# Substitutions in a minibinder against a Labilibaculum cupin

The target is a cupin from Labilibaculum.

Target sequence: MGDLKLMQEYAHKGEGFSPLYISGEWQVAQINYAPNQAIGSITSIDIHFKTDELFVLLKGTAILIAAIRNDGKVLSFETTLMKQGVVYNIPKMVWHNIALEPTAEVLIFEDKNSHLGEYEIVDLSLEEQKSLTQQLKKTIFDNTQIGATK

Starting binder: SLEEEKARLRKRKREIMKKQYQLMEGVNKGGDPRAMTPEEQAEMKQLQKEQNQVGRELAKVIKALNQ

Structure prediction before any mutation:
């Protein structure tokens, strides 16, 4: 051991996705707001076959998305407005994505190999995209005490 | 075609993400993690910009295909 460093620090300040830490068993990444993750910009969902994926909101507003899909068609979306500091799990084999508002920052924890070829991404139809966007906006609206105030 | 463009953009996005992960694997190497160098920080920032651009282009292509 040359230099004894007892603590290391990793941070992501820019927009979009960045890996932060990859160990022998698990990894941490961070996704910050970017236009392609905004409400109204979600055009796909993905599934991980071998790993759960944990999400933690650091700041701002994020909506976690899960979907039930059968025969190439989304049957329903489940959307949750994330609370800061809560750990949300998307189990393996669950279709999901995340929608972000500006300033949002979200940590992601998963298997070290989740970024390799152990997942699938599928496109949403125009109808499914419109339905998801409407549900995301409703989730925001329903979770504010003054929802429709401007 | 738009389908060929979608496939190309997905491949490009995966390749950019692979480079991001390879960079961090080097920084965290085998249980001997260190801080990123200024050169590595600049490379990651550029890769993030490229990934975000590809993501926006891919979203446009998918929307056009859905028409």
């Amino acid at each position: 051991m040359g230099d004894l460093k007892l603590m290391q620090e990793y941070a992501h300040k820019g927009e979009g996705f960045s890996p932060l830490y990859i160990s022998g068993e698990w990894q941490v990444a961070q996704i910050n707001y970017a236009p392609n993750q905004a409400i109204g910009s979600i055009t796909s969902i993905d599934i991980h076959f071998k790993t759960d994926e944990l999400f933690v909101l650091l700041k701002g507003t994020a909506i976690l998305i899960a979907a039930i899909r059968n025969d190439g068609k989304v049957l329903s979306f489940e959307t949750t407005l994330m609370k800061q500091g809560v750990v949300y799990n998307i189990p393996k084999m669950v279709w999901h994505n995340i929608a972000l508002e500006p300033t949002a920052e979200v940590l992601i924890f998963e298997d070290k190999n989740s970024h390799l070829g152990e997942y699938e991404i599928v496109d949403l139809s125009l109808e499914e995209q419109k339905s998801l966007t409407q549900q995301l906006k409703k989730t925001i609206f329903d979770n504010t005490q003054i929802g429709a105030t401007k | 075609s738009l389908e060929e463009e979608k496939a190309r953009l997905r491949k490009r996005k995966r390749e950019i993400m692979k480079k991001q992960y390879q960079l961090m694997e080097g920084v965290n190497k085998g249980g001997d993690p260190r801080a990123m160098t200024p050169e590595e920080q600049a490379e990651m920032k550029q890769l993030q910009k490229e990934q975000n651009q590809v993501g926006r282009e891919l979203a446009k292509v998918i929307k056009a295909l859905n028409q």

All structures and outcomes here come from computed predictions, not from measurements.

## Trial 1: K6→V, P33→K, A59→K

In the starting binder, the first reference, K6 formed a salt bridge with target D123, P33 lay against target Q8 and Y21, and A59 grazed target T43. Within the binder, these substitutions decreased predicted affinity. The variant could not be placed reliably, so losing the salt bridge was only one possible cause.

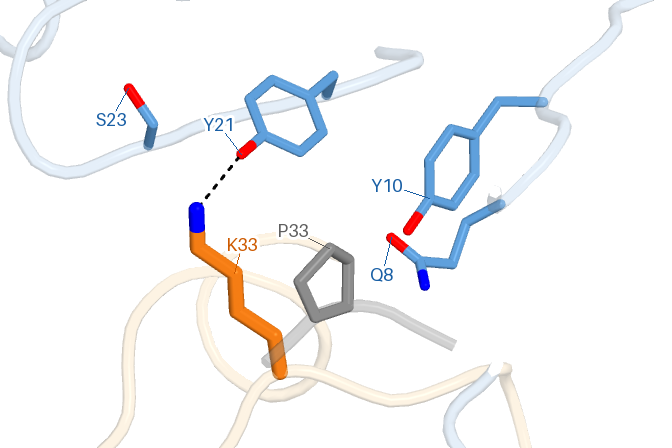
P33→K near target Q8, Y10, Y21 and S23, with the old side chain gray, the new one orange and target residues blue. The close-ups each come from a single predicted structure, whose polar contacts are dashed; the text counts only contacts that most of the models share.

## Trial 2: R14→W, I62→E

Binder R14 brushed target Y119, and I62 rested on target T43 and D123. With this pair, predicted affinity fell. Again no dependable binding position emerged, though a glutamate beside D123 would plausibly be repelled.

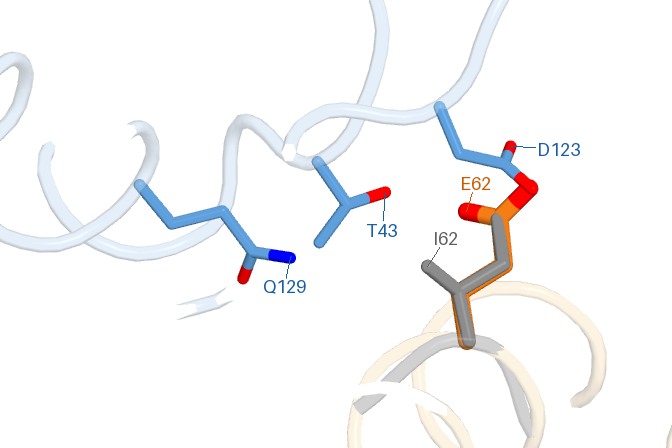
I62→E, laid onto the earlier design's pose, with target T43, D123 and Q129.

## Trial 3: K18→L, A35→Q

Neither binder residue had a lasting target contact. Predicted affinity went up, and the variant became the reference. Q35 lay against target K5 and Q8 and hydrogen-bonded to the E9 backbone, L18 just reached target H115, and binder R14 gained a hydrogen bond to target Y119. Glutamine's reach may have anchored the binder's loop, though its effect was not isolated.

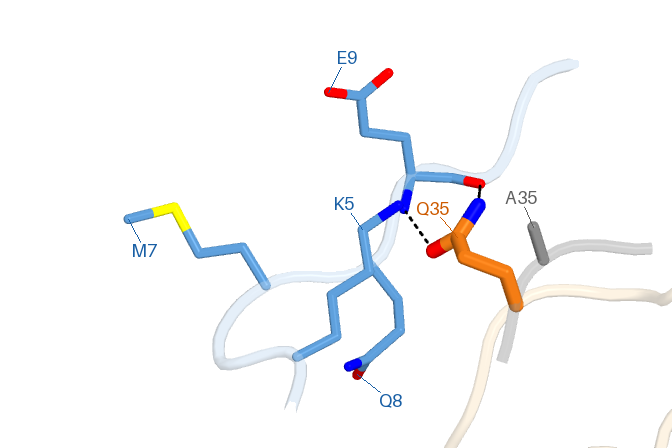
A35→Q with target K5, M7, Q8 and E9.

## Trial 4: N28→T, R56→W, N66→A

Binder N28 touched target Y21 and hydrogen-bonded to the I22 backbone, R56 paired with target E15, and N66 skimmed target L126 and Q129. With the substitutions applied, predicted binding was enhanced, giving a new reference. T28 kept the hydrogen bond and added contact with target Y10, W56 covered target P35 and N36, and A66 settled on target L126. Better nonpolar packing perhaps outweighed the lost salt bridge.

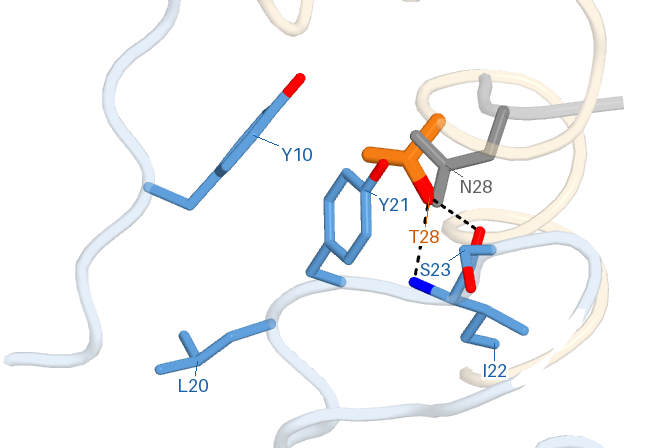
N28→T with target Y10, L20, Y21, I22 and S23.

## Trial 5: M17→I, Q20→R, E25→F, R34→M

Binder M17, Q20 and E25 touched target H115, P19 and I22, respectively, and the R34 backbone hydrogen-bonded to target Y10. These changes decreased predicted affinity. F25 spread over target P19 through I22, and R20 hydrogen-bonded to target F17 and S18. However, I17 hardly reached H115, M34 lost the Y10 bond, and binder Y21 and M24 lost packing. The new contacts may have come at the expense of established ones.

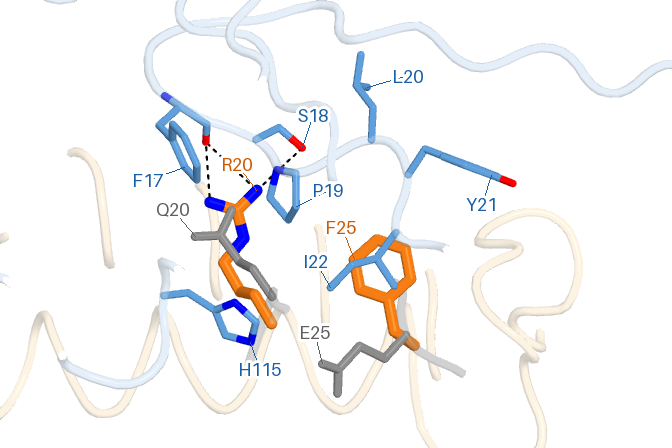
E25→F and Q20→R with target F17 through I22 and H115.

## Trial 6: N52→D, I62→F

Binder N52 hydrogen-bonded to the backbone of target E15, and I62 sat on target T43 and D123. Through these substitutions, predicted affinity fell sharply. D52 put a negative charge beside E15, and F62 retained only T43. Repulsion and excess bulk were both plausible causes.

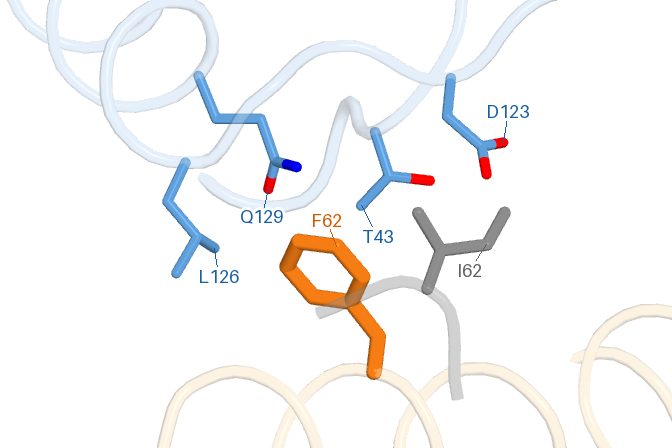
I62→F with target T43, D123, L126 and Q129.

## Trial 7: D32→S

Binder D32 made glancing contact with target M1 and L4. Predicted affinity rose, and S32 entered the reference. The serine had no persistent target contact, but binder K29 now touched target S23. The benefit was probably indirect, perhaps through the loop's shape or charge.

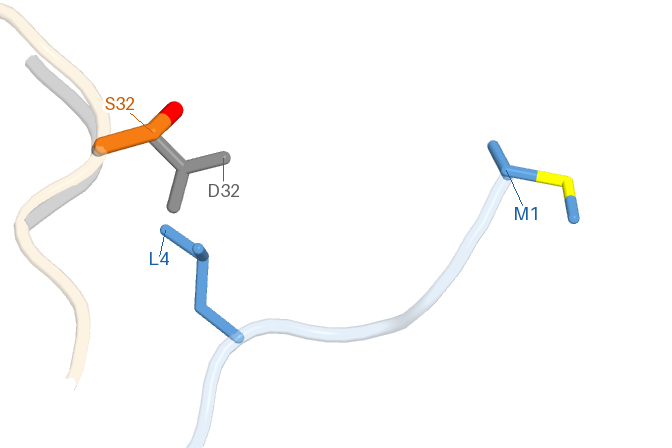
D32→S with target M1 and L4.

## Trial 8: Q20→M

Binder Q20 lay against target P19. With methionine in place, predicted binding was roughly maintained, and the reference stood. M20 made the same contact, suggesting that either side chain could cover the proline ring.

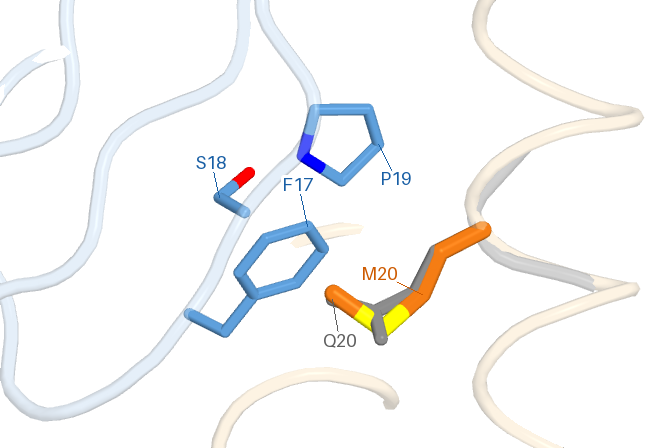
Q20→M with target F17, S18 and P19.

## Trial 9: T28→Q, Q35→P, Q51→M, G55→N

Binder T28 touched target Y10 and Y21, and Q35 touched target Q8 and E9, each also bonding to target backbone. Q51 and G55 grazed target F17 and N36, respectively. The changes greatly decreased predicted affinity. Q28 bonded to the target L20 and I22 backbone but lost Y10, binder P35 and M51 had no lasting contacts, and N55 stayed marginal. Proline cannot donate a hydrogen bond, so the loop likely lost an anchor.

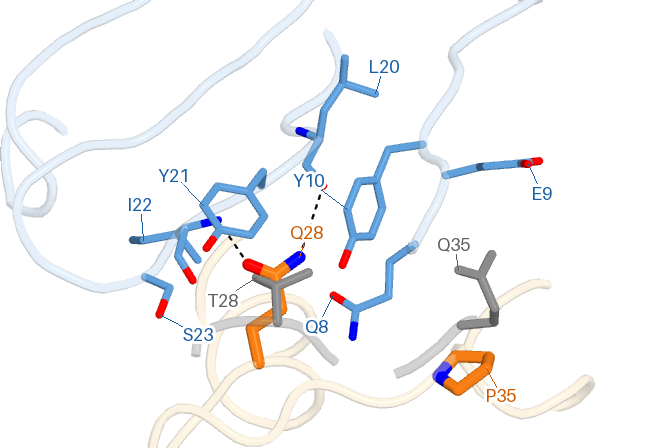
T28→Q and Q35→P with target Q8 through Y10 and L20 through S23.

## Trial 10: K29→G, W56→A

Binder K29 lay along target I22 and S23, sharing a backbone hydrogen bond with I22, while W56 covered target P35 and N36. With both trimmed, predicted affinity fell. G29 kept only the backbone bond, and A56 scarcely reached N36. Removing packing at two sites with nothing to replace it may explain the decline.

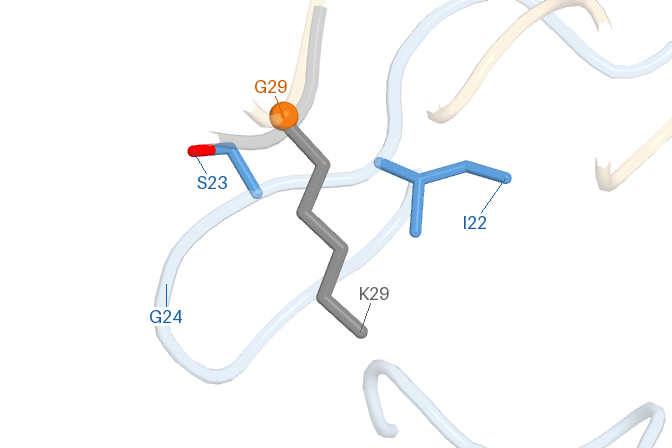
K29→G with target I22, S23 and G24.

## Trial 11: K6→Q, K29→I

Binder K6 paired with target D123, and K29 held target I22 and S23. Predicted affinity went down steeply. Q6 merely brushed target T43, I29 kept the packing without the backbone bond, and binder Q48 let go of target S18. As in trial 1, a neutral residue replaced K6, suggesting that its charge mattered.

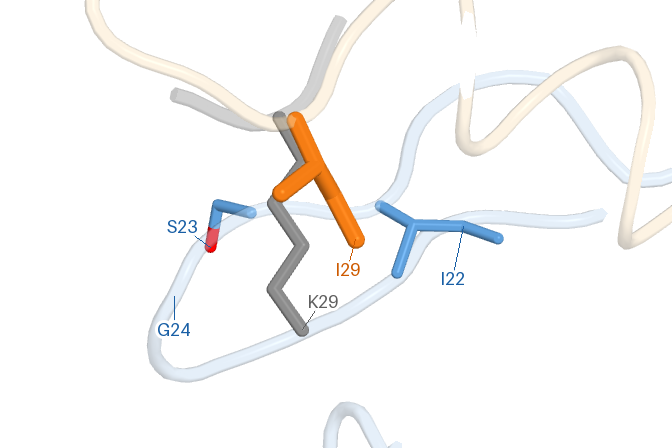
K29→I with target I22, S23 and G24.

## Trial 12: M17→H, G55→K, W56→A, A59→V

Binder W56 covered target P35 and N36. The others made only faint contacts: M17 with target H115 and Y119, G55 with target N36, and A59 with target N36, S41 and T43. With these substitutions applied, predicted binding was enhanced, and the reference was updated. H17 met target F17, K55 and V59 both packed against N36, and V59 also reached S41. These neighbors may have made up for the tryptophan, as nothing had in trial 10.

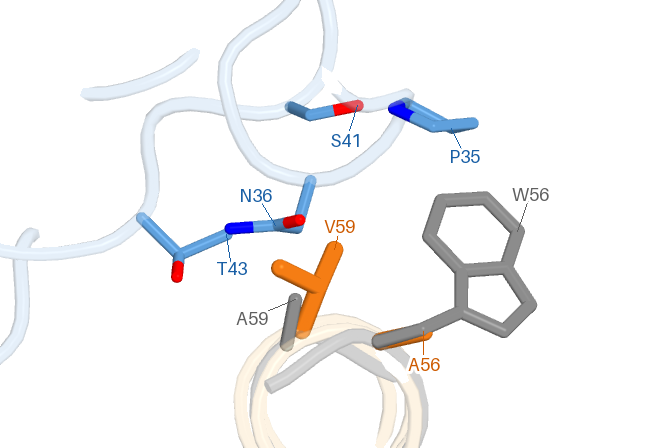
A59→V and W56→A with target P35, N36, S41 and T43.

## Trial 13: Q20→M, K29→G

Binder Q20 touched target P19 and now bonded to the F17 backbone, while K29 still held target I22 and S23. The pair increased predicted affinity and joined the reference. M20 kept P19, and G29 largely withdrew, but binder M24 gained target I22 and the T28 backbone bonded to target S23. Glycine may have let the helix end settle differently. Neither substitution had improved the prediction in its earlier setting, so context apparently mattered.

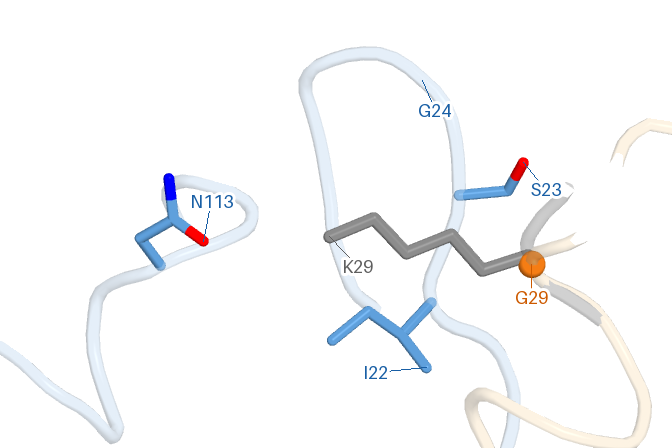
K29→G with target I22, S23, G24 and N113.

## Trial 14: L23→V, Q51→Y

Binder L23 had no regular target contact, and Q51 grazed target F17. Predicted affinity held about steady, leaving the reference unchanged. V23 stayed clear of the target, while Y51 packed against F17. The contacts did not explain why this brought no gain.

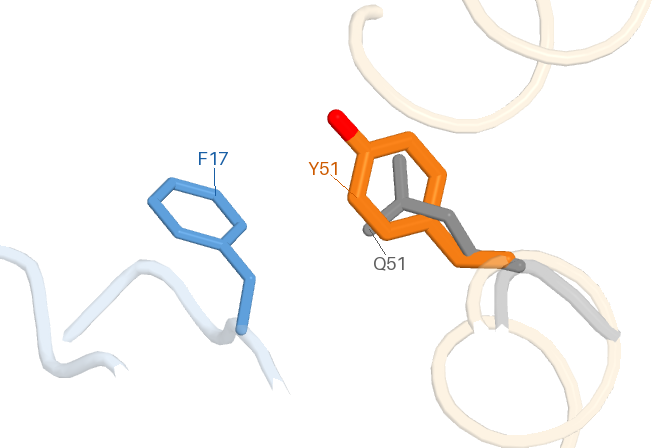
Q51→Y with target F17.

## Trial 15: R10→F, Q48→S

Binder R10 touched target I121 and formed a salt bridge with D123, and Q48 hydrogen-bonded to target S18. Predicted affinity went down. F10 kept I121 but could not pair with D123, and the shorter S48 bonded to the target F17 backbone instead of S18. Either lost polar contact could have been responsible.

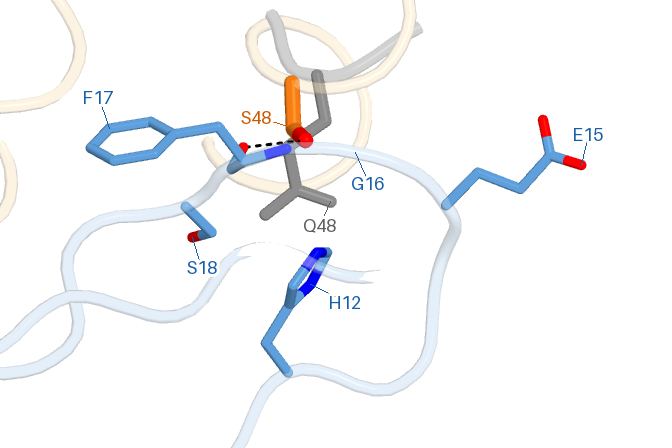
Q48→S with target H12, E15, G16, F17 and S18.

## Trial 16: Q35→N, A66→G

Binder Q35 touched target Q8 and bonded to the E9 backbone, and A66 rested on target L126. With both shortened, predicted binding was essentially maintained, and the reference stayed. N35 preserved both interactions, while G66 loosened from L126. The amide seemingly mattered more than its exact reach.

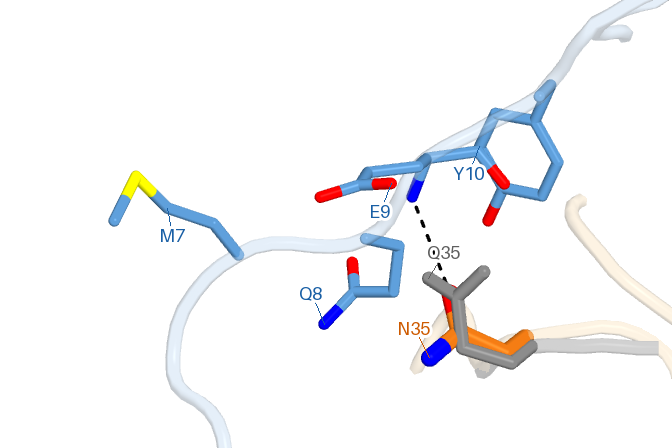
Q35→N with target M7, Q8, E9 and Y10.

## Trial 17: T28→Y

Binder T28 sat against target Y10 and Y21 and hydrogen-bonded to I22 and S23. The change decreased predicted affinity. Y28 bonded to Y10 and packed broadly, but both earlier bonds vanished and binder M24 lost target I22. The ring was probably too large to preserve the close fit.

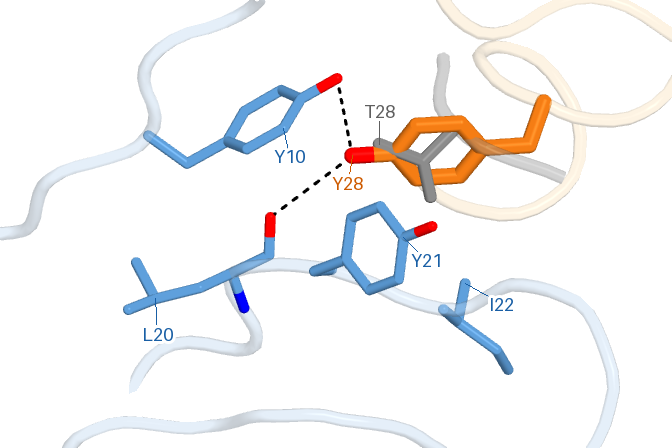
T28→Y with target Y10, L20, Y21 and I22.

## Trial 18: N52→Q, I62→F

Binder N52 bonded to the target E15 backbone, and I62 lay on target T43 and D123. Through this pair, predicted affinity fell sharply. Q52 switched to target N36, and F62 kept both contacts, though binder V59 lost target S41. Charge repulsion could not explain this result, which implicated what it shared with trial 6: the lost E15 bond, phenylalanine's bulk, or both.

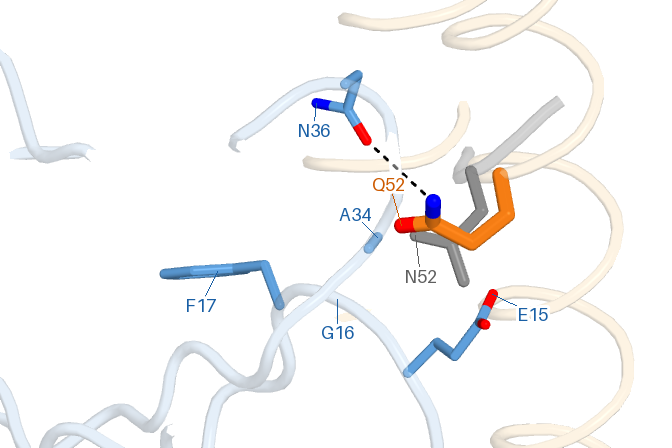
N52→Q with target E15, G16, F17, A34 and N36.

## Trial 19: R14→M, H17→W, A66→F

Binder R14 bonded to the target H115 backbone and touched Y119, H17 met target F17, and A66 met target L126. Predicted affinity dropped far below the reference. M14 kept only Y119, W17 added H115, and F66 shifted to target L124 and S125. The lost hydrogen bond or the larger rings may have unsettled the fit.

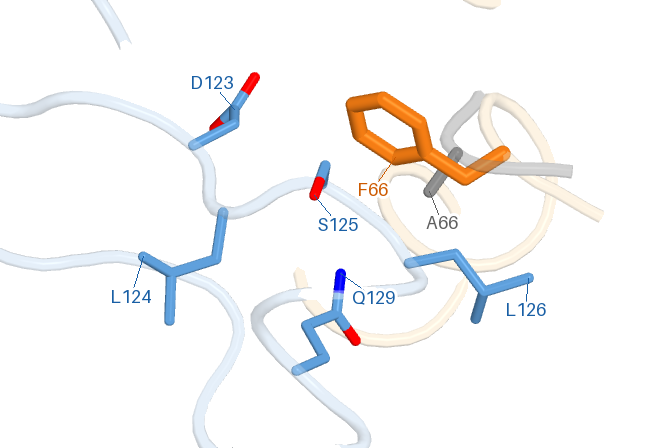
A66→F with target D123, L124, S125, L126 and Q129.

## The final design and what the target wants

The best design came from trial 13, with a confidently modelled interface and far better predicted binding than the start. It carried the substitutions from trials 3, 4, 7, 12 and 13.

Final binder: SLEEEKARLRKRKREIHLKMYQLMEGVTGGGSPRQMTPEEQAEMKQLQKEQNQVKAELVKVIKALAQ

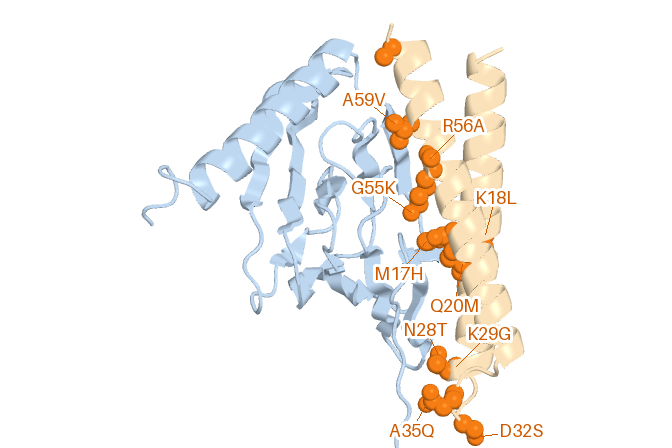
The final complex, with the target pale blue, the binder pale orange and side chains that differ from the start as orange spheres.

The predictions favored a first helix that covered target F17 through I22 with binder H17, M20, Y21 and M24. They also favored positive side chains at binder 6 and 10, facing target D123, and arginine at 14, reaching the target H115 backbone. Compact threonine suited binder 28, beside target Y10 and Y21, and an amide at 35 suited the target E9 backbone. In the loop, serine was preferred to aspartate at 32, while glycine at 29 depended on context.

On the second helix, the predictions favored binder Q48 and N52 as hydrogen-bonding partners for target S18 and E15, K55 and V59 around target N36, I62 on target T43 and D123, and a small residue at 66 near target L126.

They argued against acids facing target E15 or D123, proline at binder 35, and large rings at binder 28, 62 or 66. Most of these preferences rested on grouped substitutions and remain inferences, but added contacts alone did not reliably improve predicted binding, especially when existing hydrogen bonds were lost.